The binder covered a patch of thiamine diphosphokinase, from the Bacteroidota/Chlorobiota group, made mostly of helices and the loops beside them. The surface mixed lysines and other polar side chains with isoleucines, tyrosines and stretches of accessible backbone.

Target sequence: MRNKNAVIFLNGNEPDIKIINKILTKKSLTIISADGASDYLYKHSIIPDVIIGDLDSISKKSLRYFSSINTKIIEVKEQETTDFEKALNYAKSLNIKSITVFGAVSSRIDHTLNNFSVIKRFHNKLKIKLINNDYEIFYFDKSISFKYKKNEIVSFLGLPVAYGVKTEGLKYPLNNEKLEFGVREGTLNLSISNQIKIEYKKGTMLLFRKHFLI

Starting minibinder, 92 residues: MTPRERLEAFARRAVTATPGERAVILEEFREAVARMDTGNDQPGKDDLVRLFENLVRNLNGDDSDDFKDSALEAFLRQLERAFRFARSKAAQ

Predicted structure:
Amino acid sequence: MRNKNAVIFLNGNEPDIKIINKILTKKSLTIISADGASDYLYKHSIIPDVIIGDLDSISKKSLRYFSSINTKIIEVKEQETTDFEKALNYAKSLNIKSITVFGAVSSRIDHTLNNFSVIKRFHNKLKIKLINNDYEIFYFDKSISFKYKKNEIVSFLGLPVAYGVKTEGLKYPLNNEKLEFGVREGTLNLSISNQIKIEYKKGTMLLFRKHFLI
Amino acid sequence: MTPRERLEAFARRAVTATPGERAVILEEFREAVARMDTGNDQPGKDDLVRLFENLVRNLNGDDSDDFKDSALEAFLRQLERAFRFARSKAAQ
């Protein structure tokens, strides 16, 4: 059976185990752990298929344990790419198209911003969602329509710019307008309908919406 | 009934049990694992007990039916992975 889905654990703040358990219910799921995130997996008895990275932050206890149970250990010595990029390239090499990422958002804001940059580089090849306790965060291609709860936050940013932005179901609507980072943002919009639509003609846009998994 | 299916049955009982009943089920699980034949194509007995202890901890931590159902299913996926990995290692 060929896995079409992966989950990547990064070493930032992991969400509530209840959120993680909902993703772990998938039958055909490849579990990838980036270096030190493996200590979290050890603590919570989650068995990764692969541990990947330069292996400088994983504890010796976790490394010995996962080696002993036949988890694949991939040490990548080159220093030009992050562990997240290494994990995404690995998933791509397995023809996995849909990826959920935990631990991509942390108090290290520079790391968080870098992760947004990384998923932008892959978004035409892979469907990638970053998930924390409240939000799923992803780039979408031209148009998205989704069910949503009323009076809930929806934020979106042109990164670097999105042209011809049009929305339906939001308190602060846009009608063929431009969103450009450093000029005008679409953060802290609010749903007024159970159905939201956001579209743009050109550029790239990052969406933040609540996932309601808990 | 396979060894894995027998262990899965304990997990299904634990979902609908009280915390006190789960402690009894855990002891029954330990006894069942202790009686398993040792083989290089099966997960380590301590590893199986750790997986079930983690399930019991998750079940005792939140009583919502939705969370208990997802905790069970996540356990079943990890148990399947443990058996699959052990078989794969034995074939090396």

The binder met this patch mainly through its third and fourth helices. Each variant was built on the best design so far, the incumbent, and compared with it. All structures were predicted, and all outcomes were computed from their interfaces rather than measured.

The first variant combined Glu73Thr and Phe85Tyr in helix 4, and computed binding went down sharply. Thr73 lay against the target's Thr25, as the glutamate had. Tyr85 kept the phenylalanine's contacts with target Ile47 and Asp49 and hydrogen-bonded to the latter, but lost Pro48, while binder Arg84 gained a salt bridge to Asp49. This variant alone could not divide the blame between the replacements.

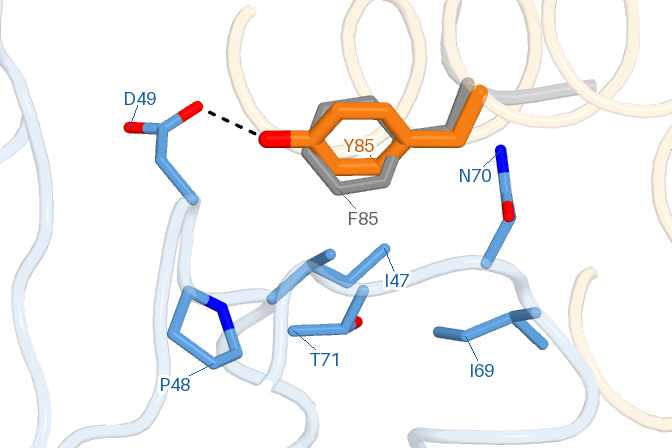
Phe85Tyr near target Ile47, Pro48 and Asp49, with the old side chain gray, the new one orange and target residues blue. Throughout, dashed lines are the polar contacts of just the one model drawn; a bond that most other predictions lack is treated as absent in the text.

Arg50Gln, in helix 3, ranked far worse than the starting design. The arginine had rested against the target's Tyr42 and hydrogen-bonded to its backbone. With glutamine, the binder could not be placed reliably, so there were no new contacts to interpret.

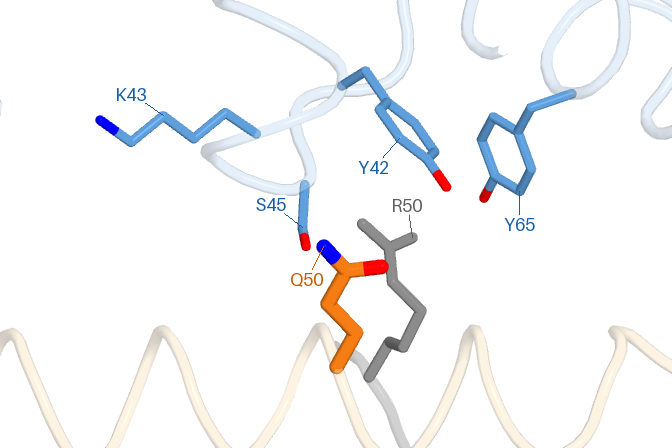
Arg50Gln beside target Tyr42, Lys43, Ser45 and Tyr65.

With Arg50Ser, predicted binding was also greatly reduced. Serine only grazed the target's Ser45, and both interactions with target Tyr42 were gone. It can donate a hydrogen bond, but was presumably too short to deliver one where arginine did.

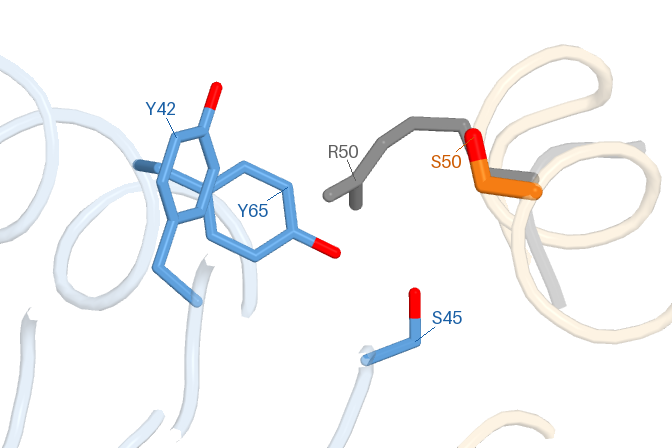
Arg50Ser with target Tyr42, Ser45 and Tyr65.

Phe67Pro, early in helix 4, came out far behind in the prediction. The ring had lain against the target's Lys18, whereas proline found no consistent partner. The salt bridge from binder Asp66 to target Lys22 also disappeared, as did the contact of binder Phe85 with target Pro48. Proline lacks a backbone NH, so it may have disturbed the helix as well as removing a broad nonpolar surface.

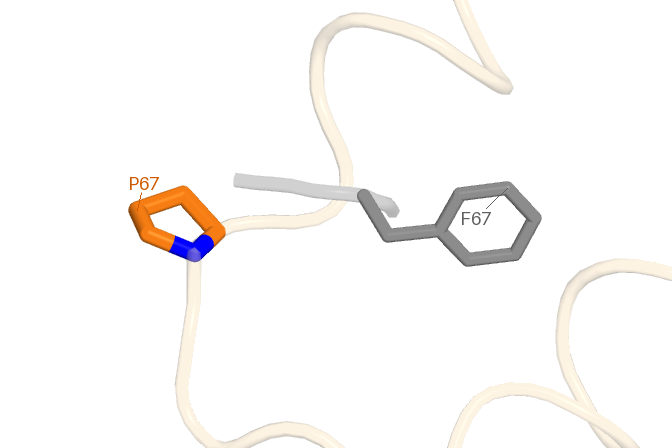
Phe67Pro, with the old binder laid onto the new pose and no target residue near enough to draw.

Arg77Asn, midway along helix 4, improved predicted binding and gave a new incumbent. Arginine had leaned on the target's Thr25 and Lys27. Asparagine hydrogen-bonded to Lys27 and to the backbone of target Leu24 and Thr25, and binder Ala74 gained contact with Leu24. A short amide probably suited the backbone groups at the end of this target helix, and removing a positive charge beside a lysine may also have helped.

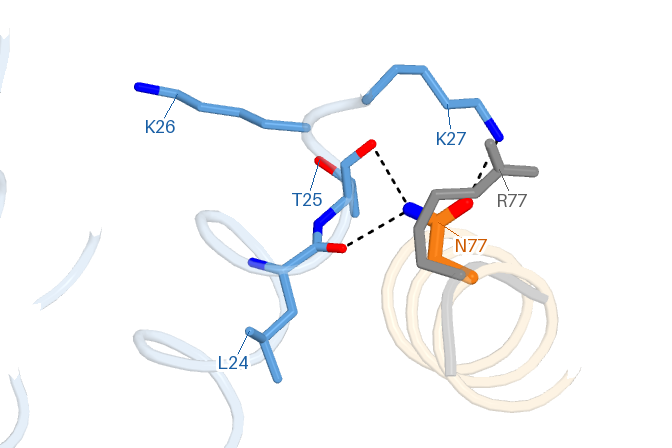
Arg77Asn beside target Leu24, Thr25, Lys26 and Lys27.

Phe67Ser with Asn77His ranked far worse than that incumbent. Ser67 hardly reached the target's Lys18. His77 kept the hydrogen bond to the backbone of target Leu24 and rested against Thr25, but lost the bonds to Thr25 and Lys27. Binder Ser70 gained contact with target Asn21, while binder Arg81 lost its bond to the backbone of target Leu29 and binder Phe85 parted from target Asn70. Either replacement could have been responsible.

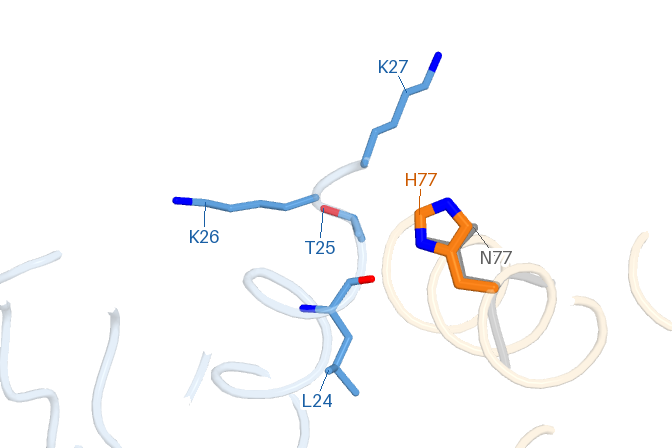
Asn77His with target Leu24, Thr25, Lys26 and Lys27.

Phe85Tyr, now on its own, was computed to be strongly unfavorable. The ring stayed against the target's Ile47 and Asp49 and added a hydrogen bond to Asp49, but left Asn70. Binder Arg81 lost its hydrogen bond to the Ile47 backbone, and binder Gln92 its bond to Asn70. Accommodating the hydroxyl apparently cost more than its new bond returned, which could also account for the first variant.

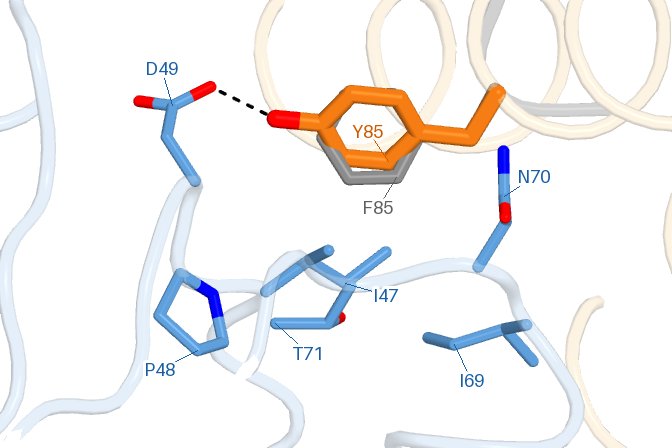
Phe85Tyr among target Ile47, Pro48, Asp49 and Asn70.

Arg50Pro sent computed binding steeply down. A main-chain hydrogen bond to the target's Ser45 survived, but the interactions with target Tyr42 did not. Binder Asp47 no longer rested on target Tyr65, although binder Leu51 gained target Ile47. As with serine, losing Tyr42 was a likely cause, perhaps compounded by proline straining helix 3.

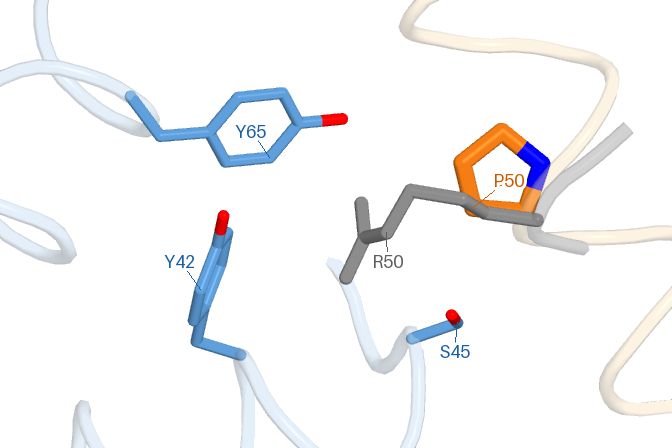
Arg50Pro near target Tyr42, Ser45 and Tyr65.

Ser88Glu, near the end of helix 4, came out ahead in the prediction and was carried forward with Asn77. Both serine and glutamate only brushed the target's Asn70, so the contacts did not explain the gain.

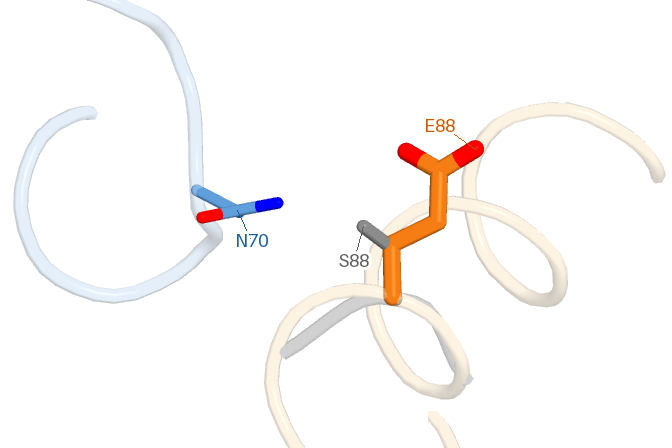
Ser88Glu beside target Asn70.

Predicted binding was reduced by Asn58His in helix 3. Asparagine had skimmed the target's Ile17 and Asn21, and histidine settled more fully against Ile17. However, binder Asn54 switched its hydrogen bond from the backbone of target His44 to Ser45, and binder Phe67 lost contact with target Lys22 and Ile214. The larger side chain may have gained its contact by shifting others.

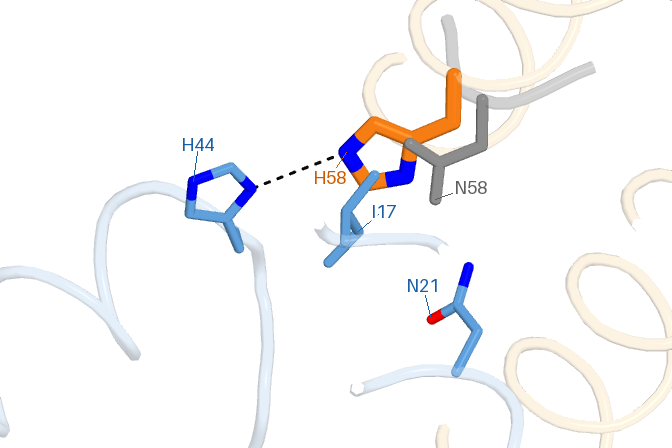
Asn58His with target Ile17, Asn21 and His44.

Asn54Ala, also in helix 3, left predicted binding essentially unchanged, and the incumbent stayed. Asparagine had lain against the target's His44 and Ser45 and bonded to the His44 backbone, while alanine scarcely met either. That bond seemed to be worth little overall, as can happen when a polar group is equally well satisfied by water.

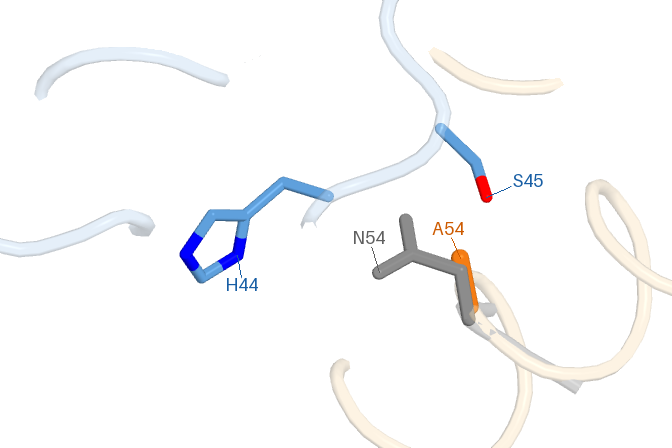
Asn54Ala beside target His44 and Ser45.

Pairing Leu51Ile with Asn54Ala gave a variant that ranked worse. Leucine, in helix 3, had sat against the target's Ser45, but isoleucine made only glancing contact there and with target Ile47. Ala54 again had little contact. Since the alanine alone had been neutral, the likely cause was isoleucine, whose branch near the backbone changes how it fills space.

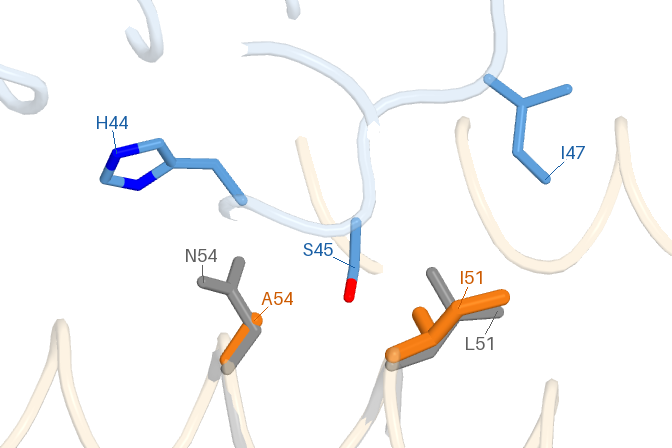
Leu51Ile and Asn54Ala with target His44, Ser45 and Ile47.

With Phe85Arg, computed binding went far down. The phenyl ring had covered the target's Ile47, Pro48, Asp49 and Asn70. Arginine instead formed a salt bridge with Asp49 and hydrogen bonds to target Thr71 and the Pro48 backbone, while binder Lys89 lost its bond to the backbone of target Ser68. Together with the tyrosine result, this suggested that added polar bonds could not substitute for the fit of the plain ring.

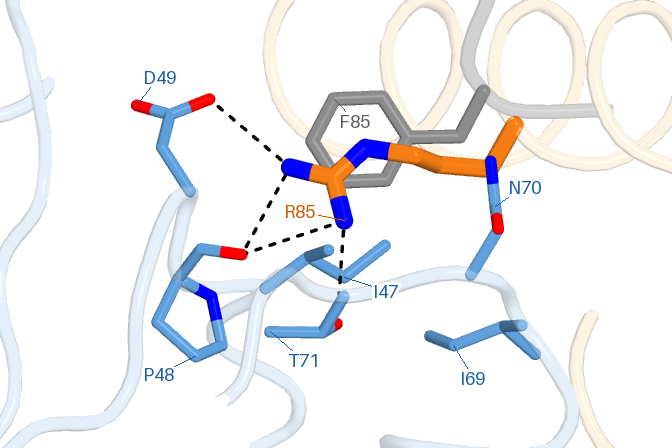
Phe85Arg among target Ile47, Pro48, Asp49, Asn70 and Thr71.

Asp47Ala with Asn54Ala, both in helix 3, ranked better, and both entered the incumbent. Asp47 had touched and hydrogen-bonded to the target's Tyr65, whereas Ala47 lay against target Ile69. Ala54 remained at the fringe of target His44 and Ser45. Binder Pro43 gained target Ser68, binder Arg50 gained Tyr65, and binder Leu51 moved from Ser45 to target Ile47, though binder Arg81 lost its bond to the Ile47 backbone. Because Asn54Ala alone had made no difference, Asp47Ala probably supplied the gain, perhaps by letting the helix settle onto nonpolar surface, but it was never tried separately.

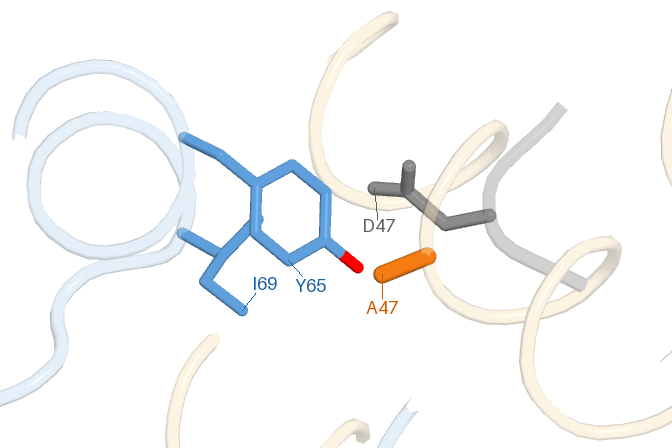
Asp47Ala near target Tyr65 and Ile69.

Leu51Phe came out behind this incumbent in the prediction. Phenylalanine kept the leucine's contact with the target's Ile47 and added Ser45, but binder Gln78 no longer rested against Ile47. The ring may have crowded a spot shared by the two binder helices.

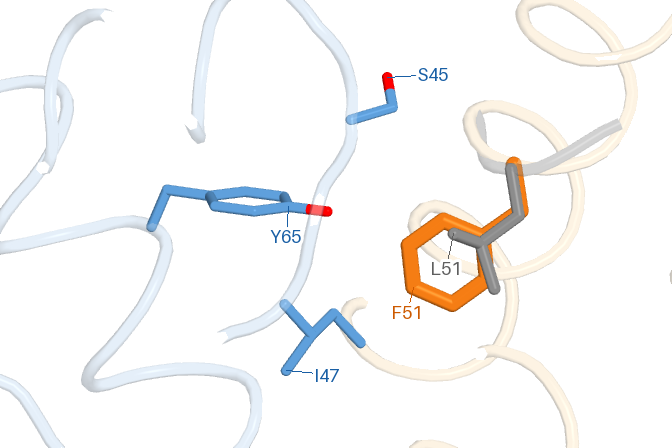
Leu51Phe with target Ser45, Ile47 and Tyr65.

The combination of Arg50Ile and Lys89Ser was computed to be highly unfavorable. Isoleucine gave up the arginine's hold on the target's Tyr42 and only grazed Ser45 and Tyr65, and binder Ala47 lost target Ile69. Late in helix 4, Ser89 stayed against target Asn70 and hydrogen-bonded to it, but lacked the lysine's bond to the backbone of target Ser68. The earlier losses at position 50 made isoleucine a suspect, although the two effects were not separated.

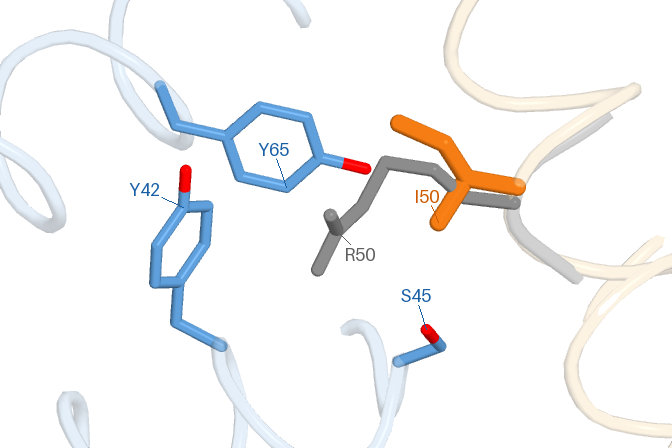
Arg50Ile beside target Tyr42, Ser45 and Tyr65.

Ala74Asn, in helix 4, reduced predicted binding. Alanine had fitted against the target's Asn21 and Leu24. Asparagine kept Leu24 and exchanged the close fit with Asn21 for a hydrogen bond, while binder Leu51 regained target Ser45. The site may have been better sized for a methyl group than for an amide.

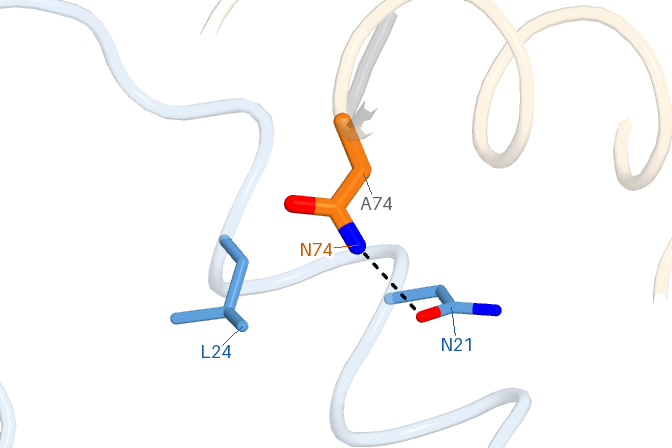
Ala74Asn with target Asn21 and Leu24.

The best design overall carried Asp47Ala, Asn54Ala, Arg77Asn and Ser88Glu. It ranked far better than the start, and its interface was predicted with confidence.

Final sequence: MTPRERLEAFARRAVTATPGERAVILEEFREAVARMDTGNDQPGKDALVRLFEALVRNLNGDDSDDFKDSALEAFLNQLERAFRFAREKAAQ

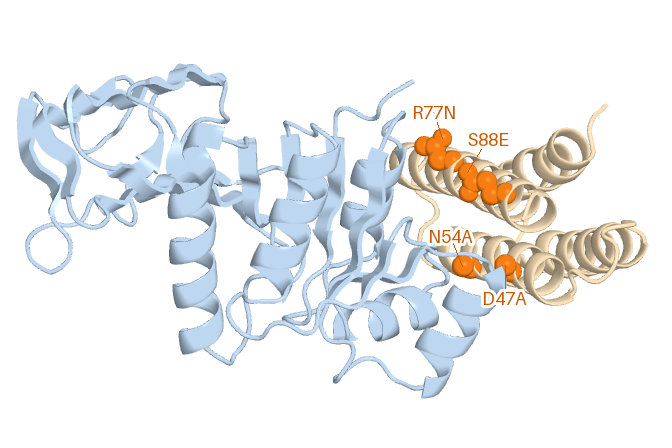
The whole final complex, with the target pale blue, the binder pale orange and the side chains that differ from the start as orange spheres.

Against this target, the predictions favored a binder with arginine at 50, reaching the target's Tyr42 and its backbone, asparagine at 77, bonding to the target's Leu24, Thr25 and Lys27, and phenylalanine at 85, lying across the target's Ile47, Asp49 and Asn70. Phenylalanine at 67, against target Lys18, also appeared to matter, though that evidence came only from a proline and a paired replacement. Salt bridges surrounded these positions, from binder Asp62, Asp66 and Glu73 to target Lys18, Lys22 and Lys27 respectively, and from binder Arg81 and Arg84 to target Asp49, but none was tested in isolation.

Elsewhere on the binder, the predictions preferred alanine at 74 and probably at 47, leucine over isoleucine or phenylalanine at 51, and, for no evident structural reason, glutamate at 88. Position 54 did not need its amide. They disfavored shortening Arg50, putting proline in the contact helices, adding bulk at 58 or 74, and trading the fit of Phe85 for extra polar bonds.